Engineer: The target is an HU family DNA-binding protein from Streptomyces.

Target sequence: MSRRVRITTRLNTTDLAHALALELGISYGEARTAVRSVFGLISRAAAGGHDTAITNFGTFVSSRTRKRMARNPQNGEQIAVPAHQTVRFRPSPRLAQSVRSGDCKAGIGKLTKGSPPVRQASTQALS

Starting binder sequence: SEDEEVDRLIDRADRMLKDGNASPAELRSMAAALERLAQTVKSPIMQEHLYYVESEIEKKLEKQ

Backbone model:
């Protein structure tokens, strides 16, 4: 009974929530809240200096830069750049492989060995 | 905006489906509104969702 939404264009937050509602069979309000909550948790973890590692997808890596000196490109004046928190995304090997091969059917869940793809998202619209 | 109109219409339709108190006339009116909006939206995912919810409304009409 699972529905797999085809991804044929850029997704914004609203599209993601609509797609989630369709795939889970839940209300749009519930899907919207779930999307915001997941990314809100990741945001707060990063702000607190903590990584979020998502199996088969990647890691949101939180780090703190060092204080350093840089030059103002407008006047050459040396200025202090204070240490600050940053965040980056490090794709998992599985995500990188799916992107390299164009495998639009792979999710981040465990794959059953030998199973054919259930549904494929393509770069071509099939409305 | 189009996004806001889609959000409001789907939220209202979801409530009608959950509550079960809508009359057949209200359900038919909602299905028509969903179909009209689905014909104009540019997002393929929004369009798919609008048609899905319309289909659920029509199923409810068949039970009455």
């Amino acid at each position: 009974m699972s529905r797999r939404v085809r991804i044929t264009t850029r997704l914004n937050t609203t599209d993601l929530a609509h797609a989630l509602a369709l795939e889970l069979g839940i209300s749009y309000g519930e899907a919207r809240t779930a999307v915001r909550s997941v990314f809100g948790l990741i945001s707060r973890a990063a702000a607190g200096g903590h990584d979020t590692a998502i199996t088969n997808f990647g890691t949101f890596v939180s780090s703190r830069t060092r204080k350093r000196m840089a030059r103002n490109p407008q006047n050459g004046e040396q200025i202090a750049v204070p240490a600050h928190q940053t965040v980056r995304f490090r794709p998992s090997p599985r995500l990188a492989q799916s992107v390299r091969s164009g495998d639009c059917k792979a999710g981040i869940g465990k794959l059953t060995k030998g199973s054919p793809p259930v549904r494929q998202a393509s770069t071509q619209a099939l409305s | 905006s189009e996004d806001e109109e889609v959000d409001r219409l789907i939220d209202r339709a979801d409530r009608m489906l959950k509550d079960g108190n809508a009359s057949p006339a209200e359900l038919r009116s909602m299905a028509a509104a969903l179909e009209r909006l689905a014909q104009t939206v540019k997002s393929p995912i929004m369009q798919e969702h609008l048609y899905y919810v319309e289909s659920e409304i029509e199923k409810k009409l068949e039970k009455q």

Analyst: All structures and outcomes here are model predictions, untested by experiment.

Engineer: In the binder's third helix, Pro44 rests against target Thr9, and Ile45 against Val5, His18 and Ala19. After P44Q/I45T, how well is it expected to bind?

Analyst: Probably far less well, so the starting design remains the incumbent. The mutant has no reliable placement on the target. Two polar replacements may weaken a nonpolar contact patch, though their effects can't be separated.

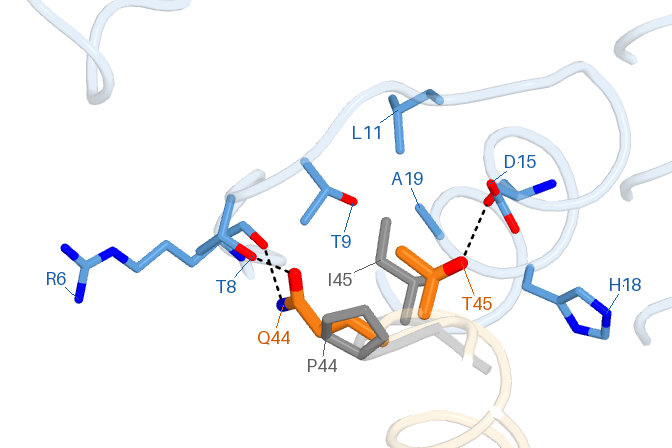
P44Q/I45T near target Thr9, His18 and Ala19, with old side chains gray, new ones orange and target residues blue. In every panel, a dashed line is a polar contact in that particular model; the text follows the consensus of the predictions, so the two can differ.

Engineer: Binder Ile10, in the first helix, touches target Tyr28, and loop residue Ser43 hydrogen-bonds to target Asp15. Would I10V/S43N help or hurt?

Analyst: Neither, really, in the predictions, and the incumbent stays. Valine still meets Tyr28 and asparagine still bonds to Asp15, so both seem to fill the old roles.

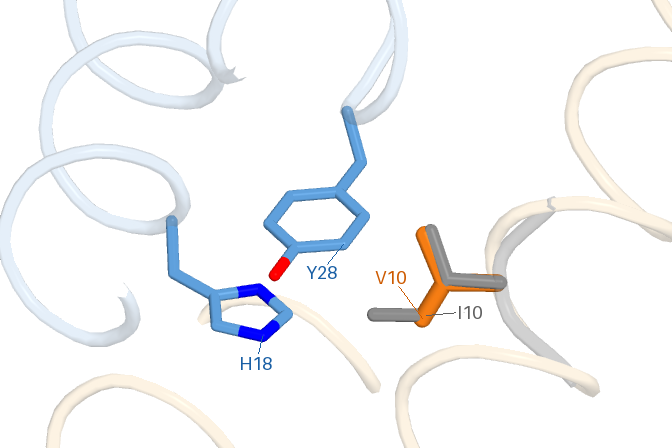
I10V beside target His18 and Tyr28.

Engineer: Asp7, in the binder's first helix, hydrogen-bonds to target His18 and Tyr28 and lies against that tyrosine. Does D7L compromise recognition?

Analyst: Yes, predicted recognition suffers. Leucine keeps the contact with Tyr28, but its side chain can form neither hydrogen bond, which may account for the loss.

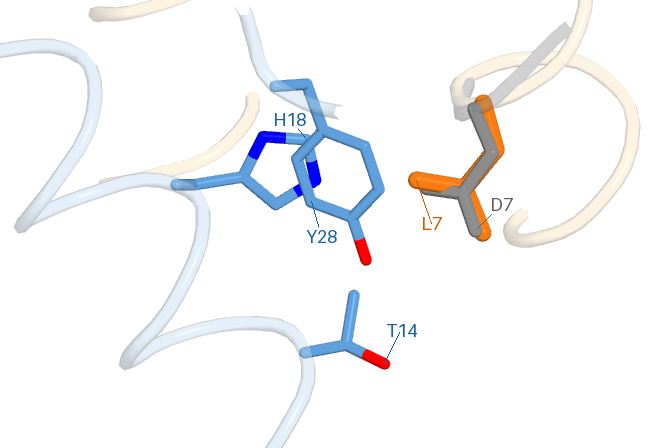
D7L with target Thr14, His18 and Tyr28.

Engineer: On the same helix, Val6 grazes target His18, and Asp11 forms a salt bridge with target Arg32. What does V6M/D11E do to predicted affinity?

Analyst: It is expected to lower it. Met6 now presses against His18 and Glu11 keeps the bridge, so the contacts don't explain the decline.

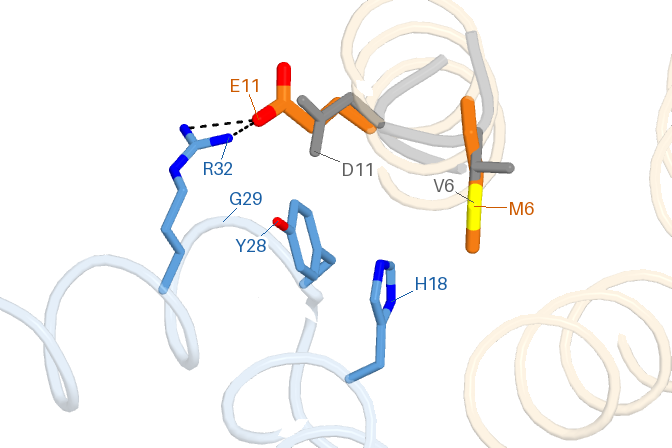
V6M/D11E with target His18, Tyr28 and Arg32.

Engineer: His49, in the binder's third helix, hydrogen-bonds to target His18 and nestles among His18, Leu22 and Tyr28. Would modelled binding be better or worse after H49D?

Analyst: Far worse in the model, with no dependable bound arrangement. A short, charged aspartate probably can't fill the space that the histidine ring occupies.

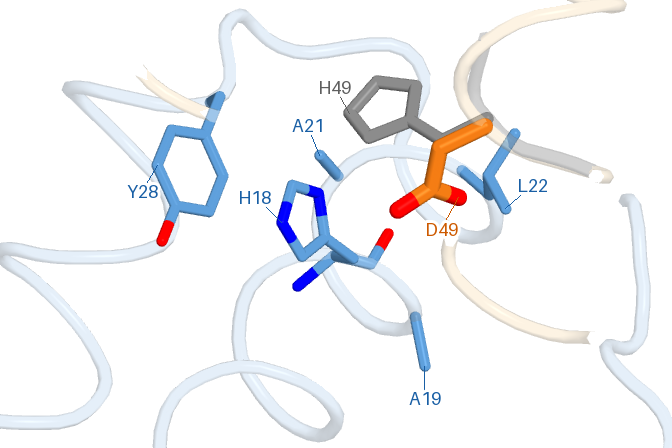
H49D laid onto the earlier design's pose, near target His18, Leu22 and Tyr28.

Engineer: D7Y/E48I replaces binder Asp7, the partner of target His18 and Tyr28, and third-helix Glu48, which forms a salt bridge with target Arg3 and touches Leu22. How well should this mutant bind?

Analyst: Probably less well than the incumbent. Its position on the target is uncertain. Losing the polar interactions of two carboxylates is a plausible cause, but neither replacement can be singled out.

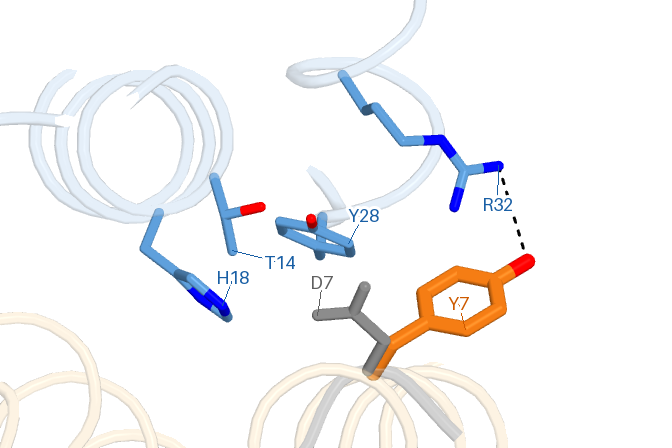
D7Y among target His18, Tyr28 and Arg32.

Engineer: Binder Asp3, in the first helix, only brushes target Asn12 and Thr14, while Ile45 sits against target Val5, His18 and Ala19. Would D3N/I45Y help or hurt?

Analyst: The prediction is about level, so neither replacement is kept. Asn3 skims Thr14. Tyr45 contacts target Val5, Ile7, Thr9, Leu11 and Asp15 and hydrogen-bonds to the backbone of Thr8 and Thr9. Those gains may merely offset leaving His18 and Ala19.

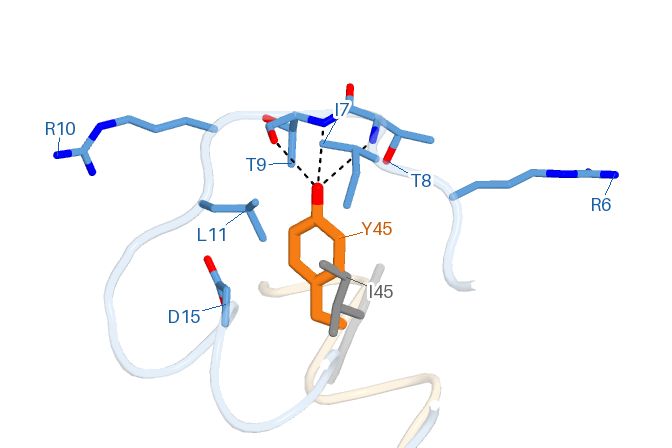
I45Y alongside target Ile7, Thr8, Thr9, Leu11 and Asp15.

Engineer: Does D11E alone, lengthening the binder side chain that pairs with target Arg32, compromise recognition?

Analyst: No, computed recognition is essentially unaffected, and the incumbent stands. Glu11 keeps the salt bridge and also reaches target Tyr28. This suggests that the earlier V6M/D11E loss comes from Met6, alone or in combination.

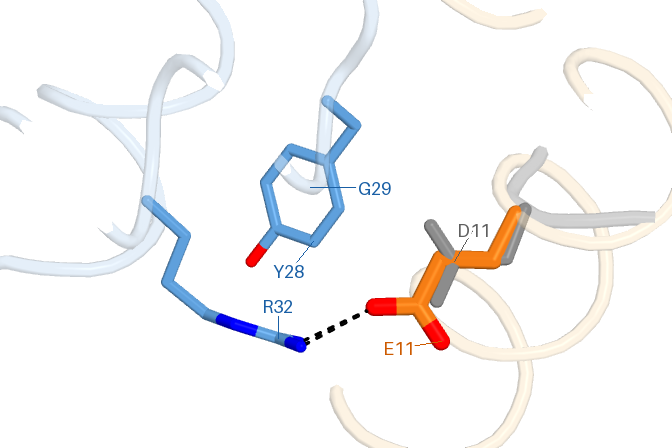
D11E near target Tyr28, Gly29 and Arg32.

Engineer: What does H49F do to predicted affinity, putting another ring where binder His49 meets target His18, Leu22 and Tyr28?

Analyst: Predicted affinity falls sharply, and no convincing complex emerges. Phenylalanine can't make histidine's hydrogen bond to His18, so a ring alone appears insufficient.

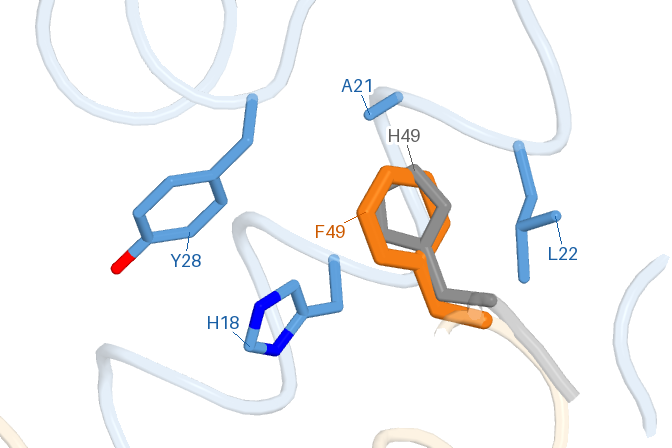
H49F with target His18, Ala21, Leu22 and Tyr28.

Engineer: Binder Asp7 and His49 both contact target His18 and Tyr28. Would modelled binding be better or worse after D7E/H49F?

Analyst: Worse than the incumbent's, by the prediction. The binding geometry is unresolved. H49F alone is damaging enough to explain this, so it says little about Glu7.

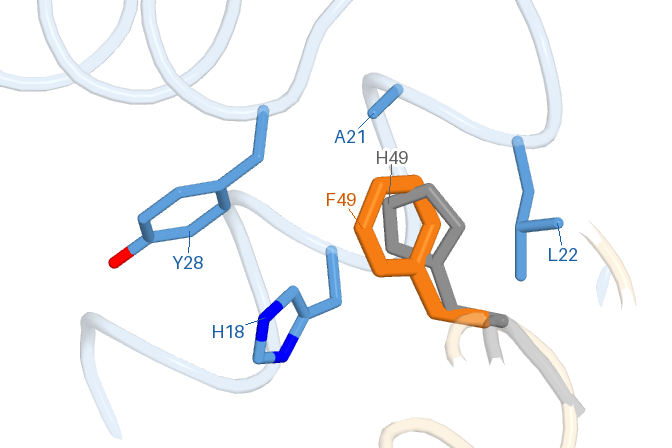
H49F from the double mutant, near target His18, Leu22 and Tyr28.

Engineer: Binder Asp3 scarcely reaches target Asn12 and Thr14, and Glu56, in the third helix, has no consistent target contact. After D3E/E56K, how well should it bind?

Analyst: Probably better than before, and this mutant becomes the incumbent. Glu3 hydrogen-bonds to Asn12 and settles against Thr14, while Lys56 still lacks a steady partner. Glutamate's extra reach may be the reason, but the charge reversal at 56 could also contribute.

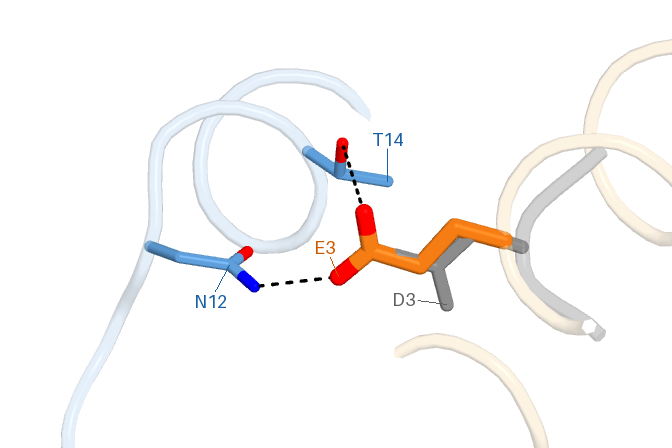
D3E beside target Asn12 and Thr14.

Engineer: E3K/H49W changes that new partner of target Asn12 and Thr14, plus the binder histidine lying against target His18, Leu22 and Tyr28. Would it help or hurt?

Analyst: It is predicted to hurt badly, leaving no trustworthy docking position. Tryptophan may be too bulky for the histidine's site, and lysine may lose the Asn12 bond, but their shares are unknown.

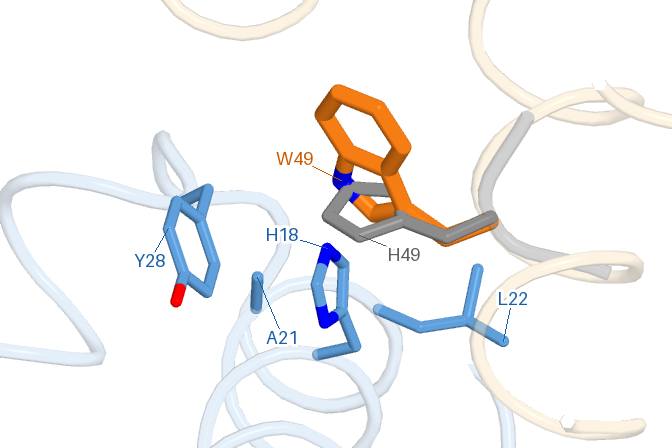
H49W among target His18, Ala21, Leu22 and Tyr28.

Engineer: Does D7F compromise recognition, with a phenyl ring replacing the binder carboxylate that bonds to target His18 and Tyr28?

Analyst: Yes, in the model it does. Phe7 leans on Tyr28 without either hydrogen bond, and binder Asp11 loses its salt bridge to target Arg32. As with leucine, nonpolar contact seems a poor substitute for an acid here.

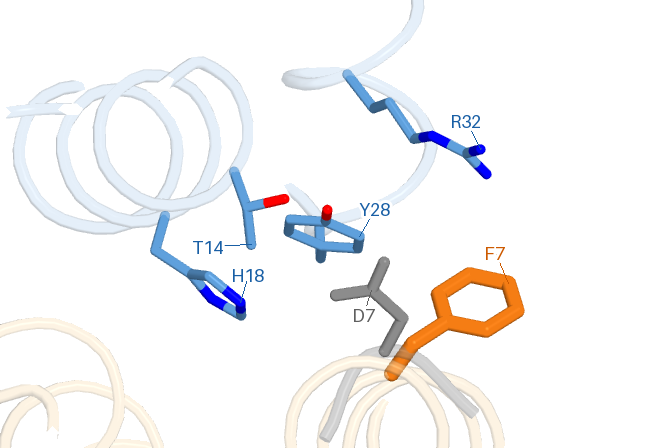
D7F with target Thr14, His18, Tyr28 and Arg32.

Engineer: What does D7Y/E48L do to predicted affinity? Binder Asp7 bonds to target His18 and Tyr28, and Glu48 pairs with target Arg3 while touching Leu22.

Analyst: It is expected to lower it greatly. Tyr7 contacts Tyr28 and Leu48 contacts Leu22, but the hydrogen bonds and the Arg3 bridge disappear, as does binder Asp11's bridge to target Arg32. The combined loss of polar interactions is the likely cause.

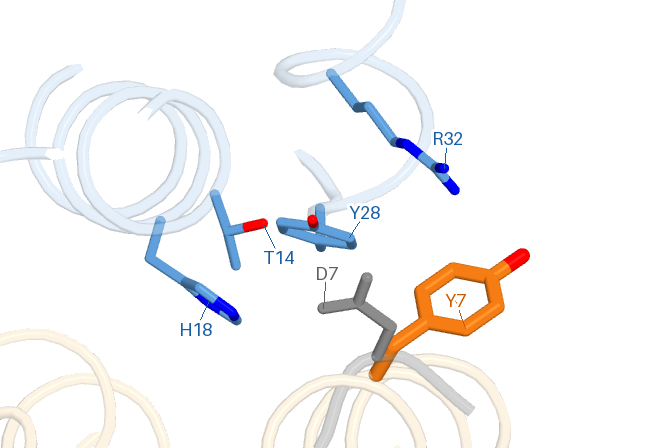
D7Y near target Thr14, His18, Tyr28 and Arg32.

Engineer: Would modelled binding be better or worse after D7E alone, lengthening the binder acid that bonds to target His18 and Tyr28?

Analyst: Better, the model indicates, so D7E joins D3E/E56K in the incumbent. Glu7 stays against Tyr28 and forms a salt bridge with target Arg32. Both old hydrogen bonds go, and binder His49 no longer packs against His18. Unlike the uncharged replacements, a longer acid can apparently make up for those bonds by reaching the arginine.

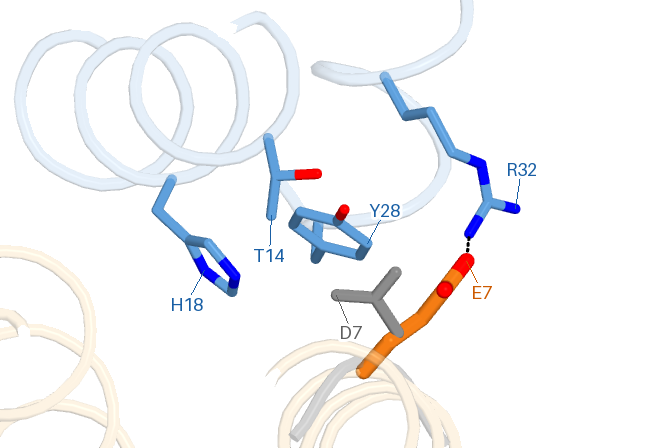
D7E with target Thr14, His18, Tyr28 and Arg32.

Engineer: Asp14, in the binder's first helix, touches target Ser27 and hydrogen-bonds to the backbone of Tyr28. In this incumbent, binder Glu48 rests on target Leu22. After D14P/E48D, how well should it bind?

Analyst: Probably much less well. Asp48 keeps Leu22, but Pro14 has no lasting target contact. Binder Glu3 loses target Asn12 and Thr14, although Glu7 gains a hydrogen bond to Tyr28. Proline may distort the first helix, but the shorter acid at 48 could matter too.

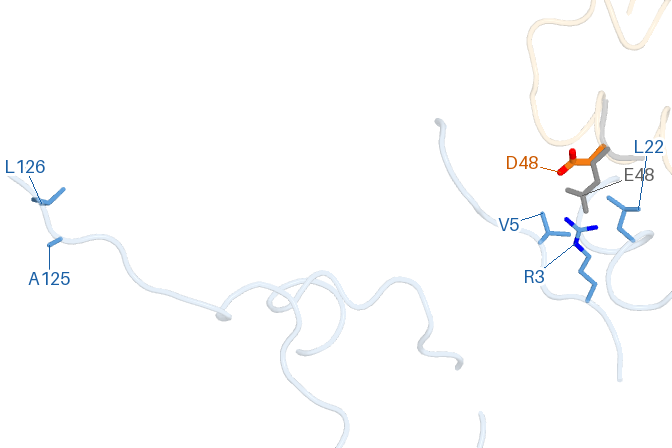
E48D near target Arg3, Val5 and Leu22.

Engineer: Binder Asp11 forms a salt bridge with target Arg32, and Ser43 hydrogen-bonds to target Asp15. Would D11M/S43N help or hurt?

Analyst: It is predicted to help, and both replacements are kept. Met11 trades the bridge for packing against target Tyr28, while Asn43 preserves the Asp15 bond. A flexible, nonpolar side chain on that ring may explain the gain, though neither replacement appears alone.

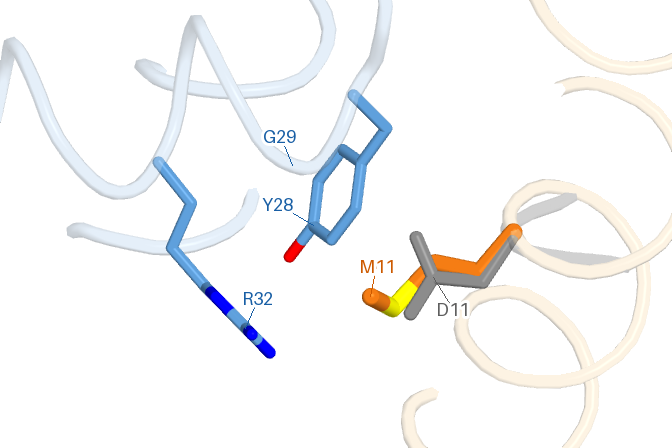
D11M beside target Tyr28, Gly29 and Arg32.

Engineer: Which design comes out best overall?

Analyst: The one carrying D3E/D7E/D11M/S43N/E56K, which is predicted to bind far better than the start, with a confidently modelled interface.

Its sequence: SEEEEVERLIMRADRMLKDGNASPAELRSMAAALERLAQTVKNPIMQEHLYYVESKIEKKLEKQ

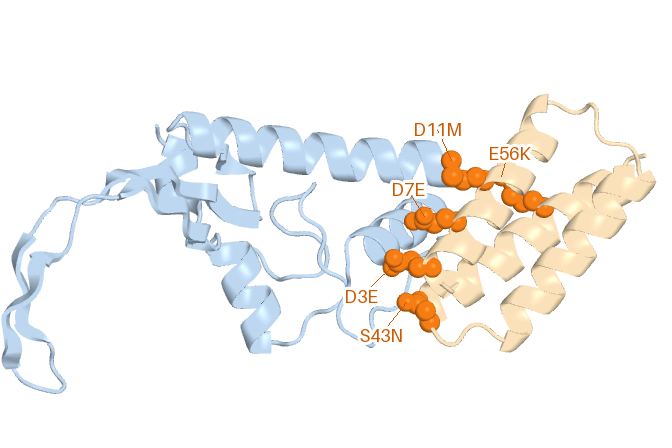
The whole final complex, with the target pale blue, the binder pale orange and side chains that differ from the start as orange spheres.

Engineer: What does this target want from a binder?

Analyst: The predictions favor two helices covering target His18, Leu22 and Tyr28, with polar contacts around them. On the binder's first helix, they favor Glu3 reaching target Asn12 and Thr14, Glu7 and Met11 against Tyr28, and Asp14 bonding to that tyrosine's backbone. Glutamate does best at 7, although its Arg32 bridge is absent from the final model and so may not be the whole explanation. In the loop, position 43 suits a small hydrogen-bonding partner for target Asp15.

On the third helix, they favor His49, which both bonds to target His18 and fits against Leu22 and Tyr28. Position 45 suits a sizeable hydrophobic group, with tyrosine apparently tolerated in place of isoleucine. Met46 covers target His18, while Glu48 and Tyr52 engage target Arg3 and Leu22.

They argue against replacing His49 and against leucine or aromatic rings at 7. On the weaker evidence of paired replacements, they also disfavor lysine at 3, methionine at 6, proline at 14, glutamine at 44 with threonine at 45, and giving up Glu48.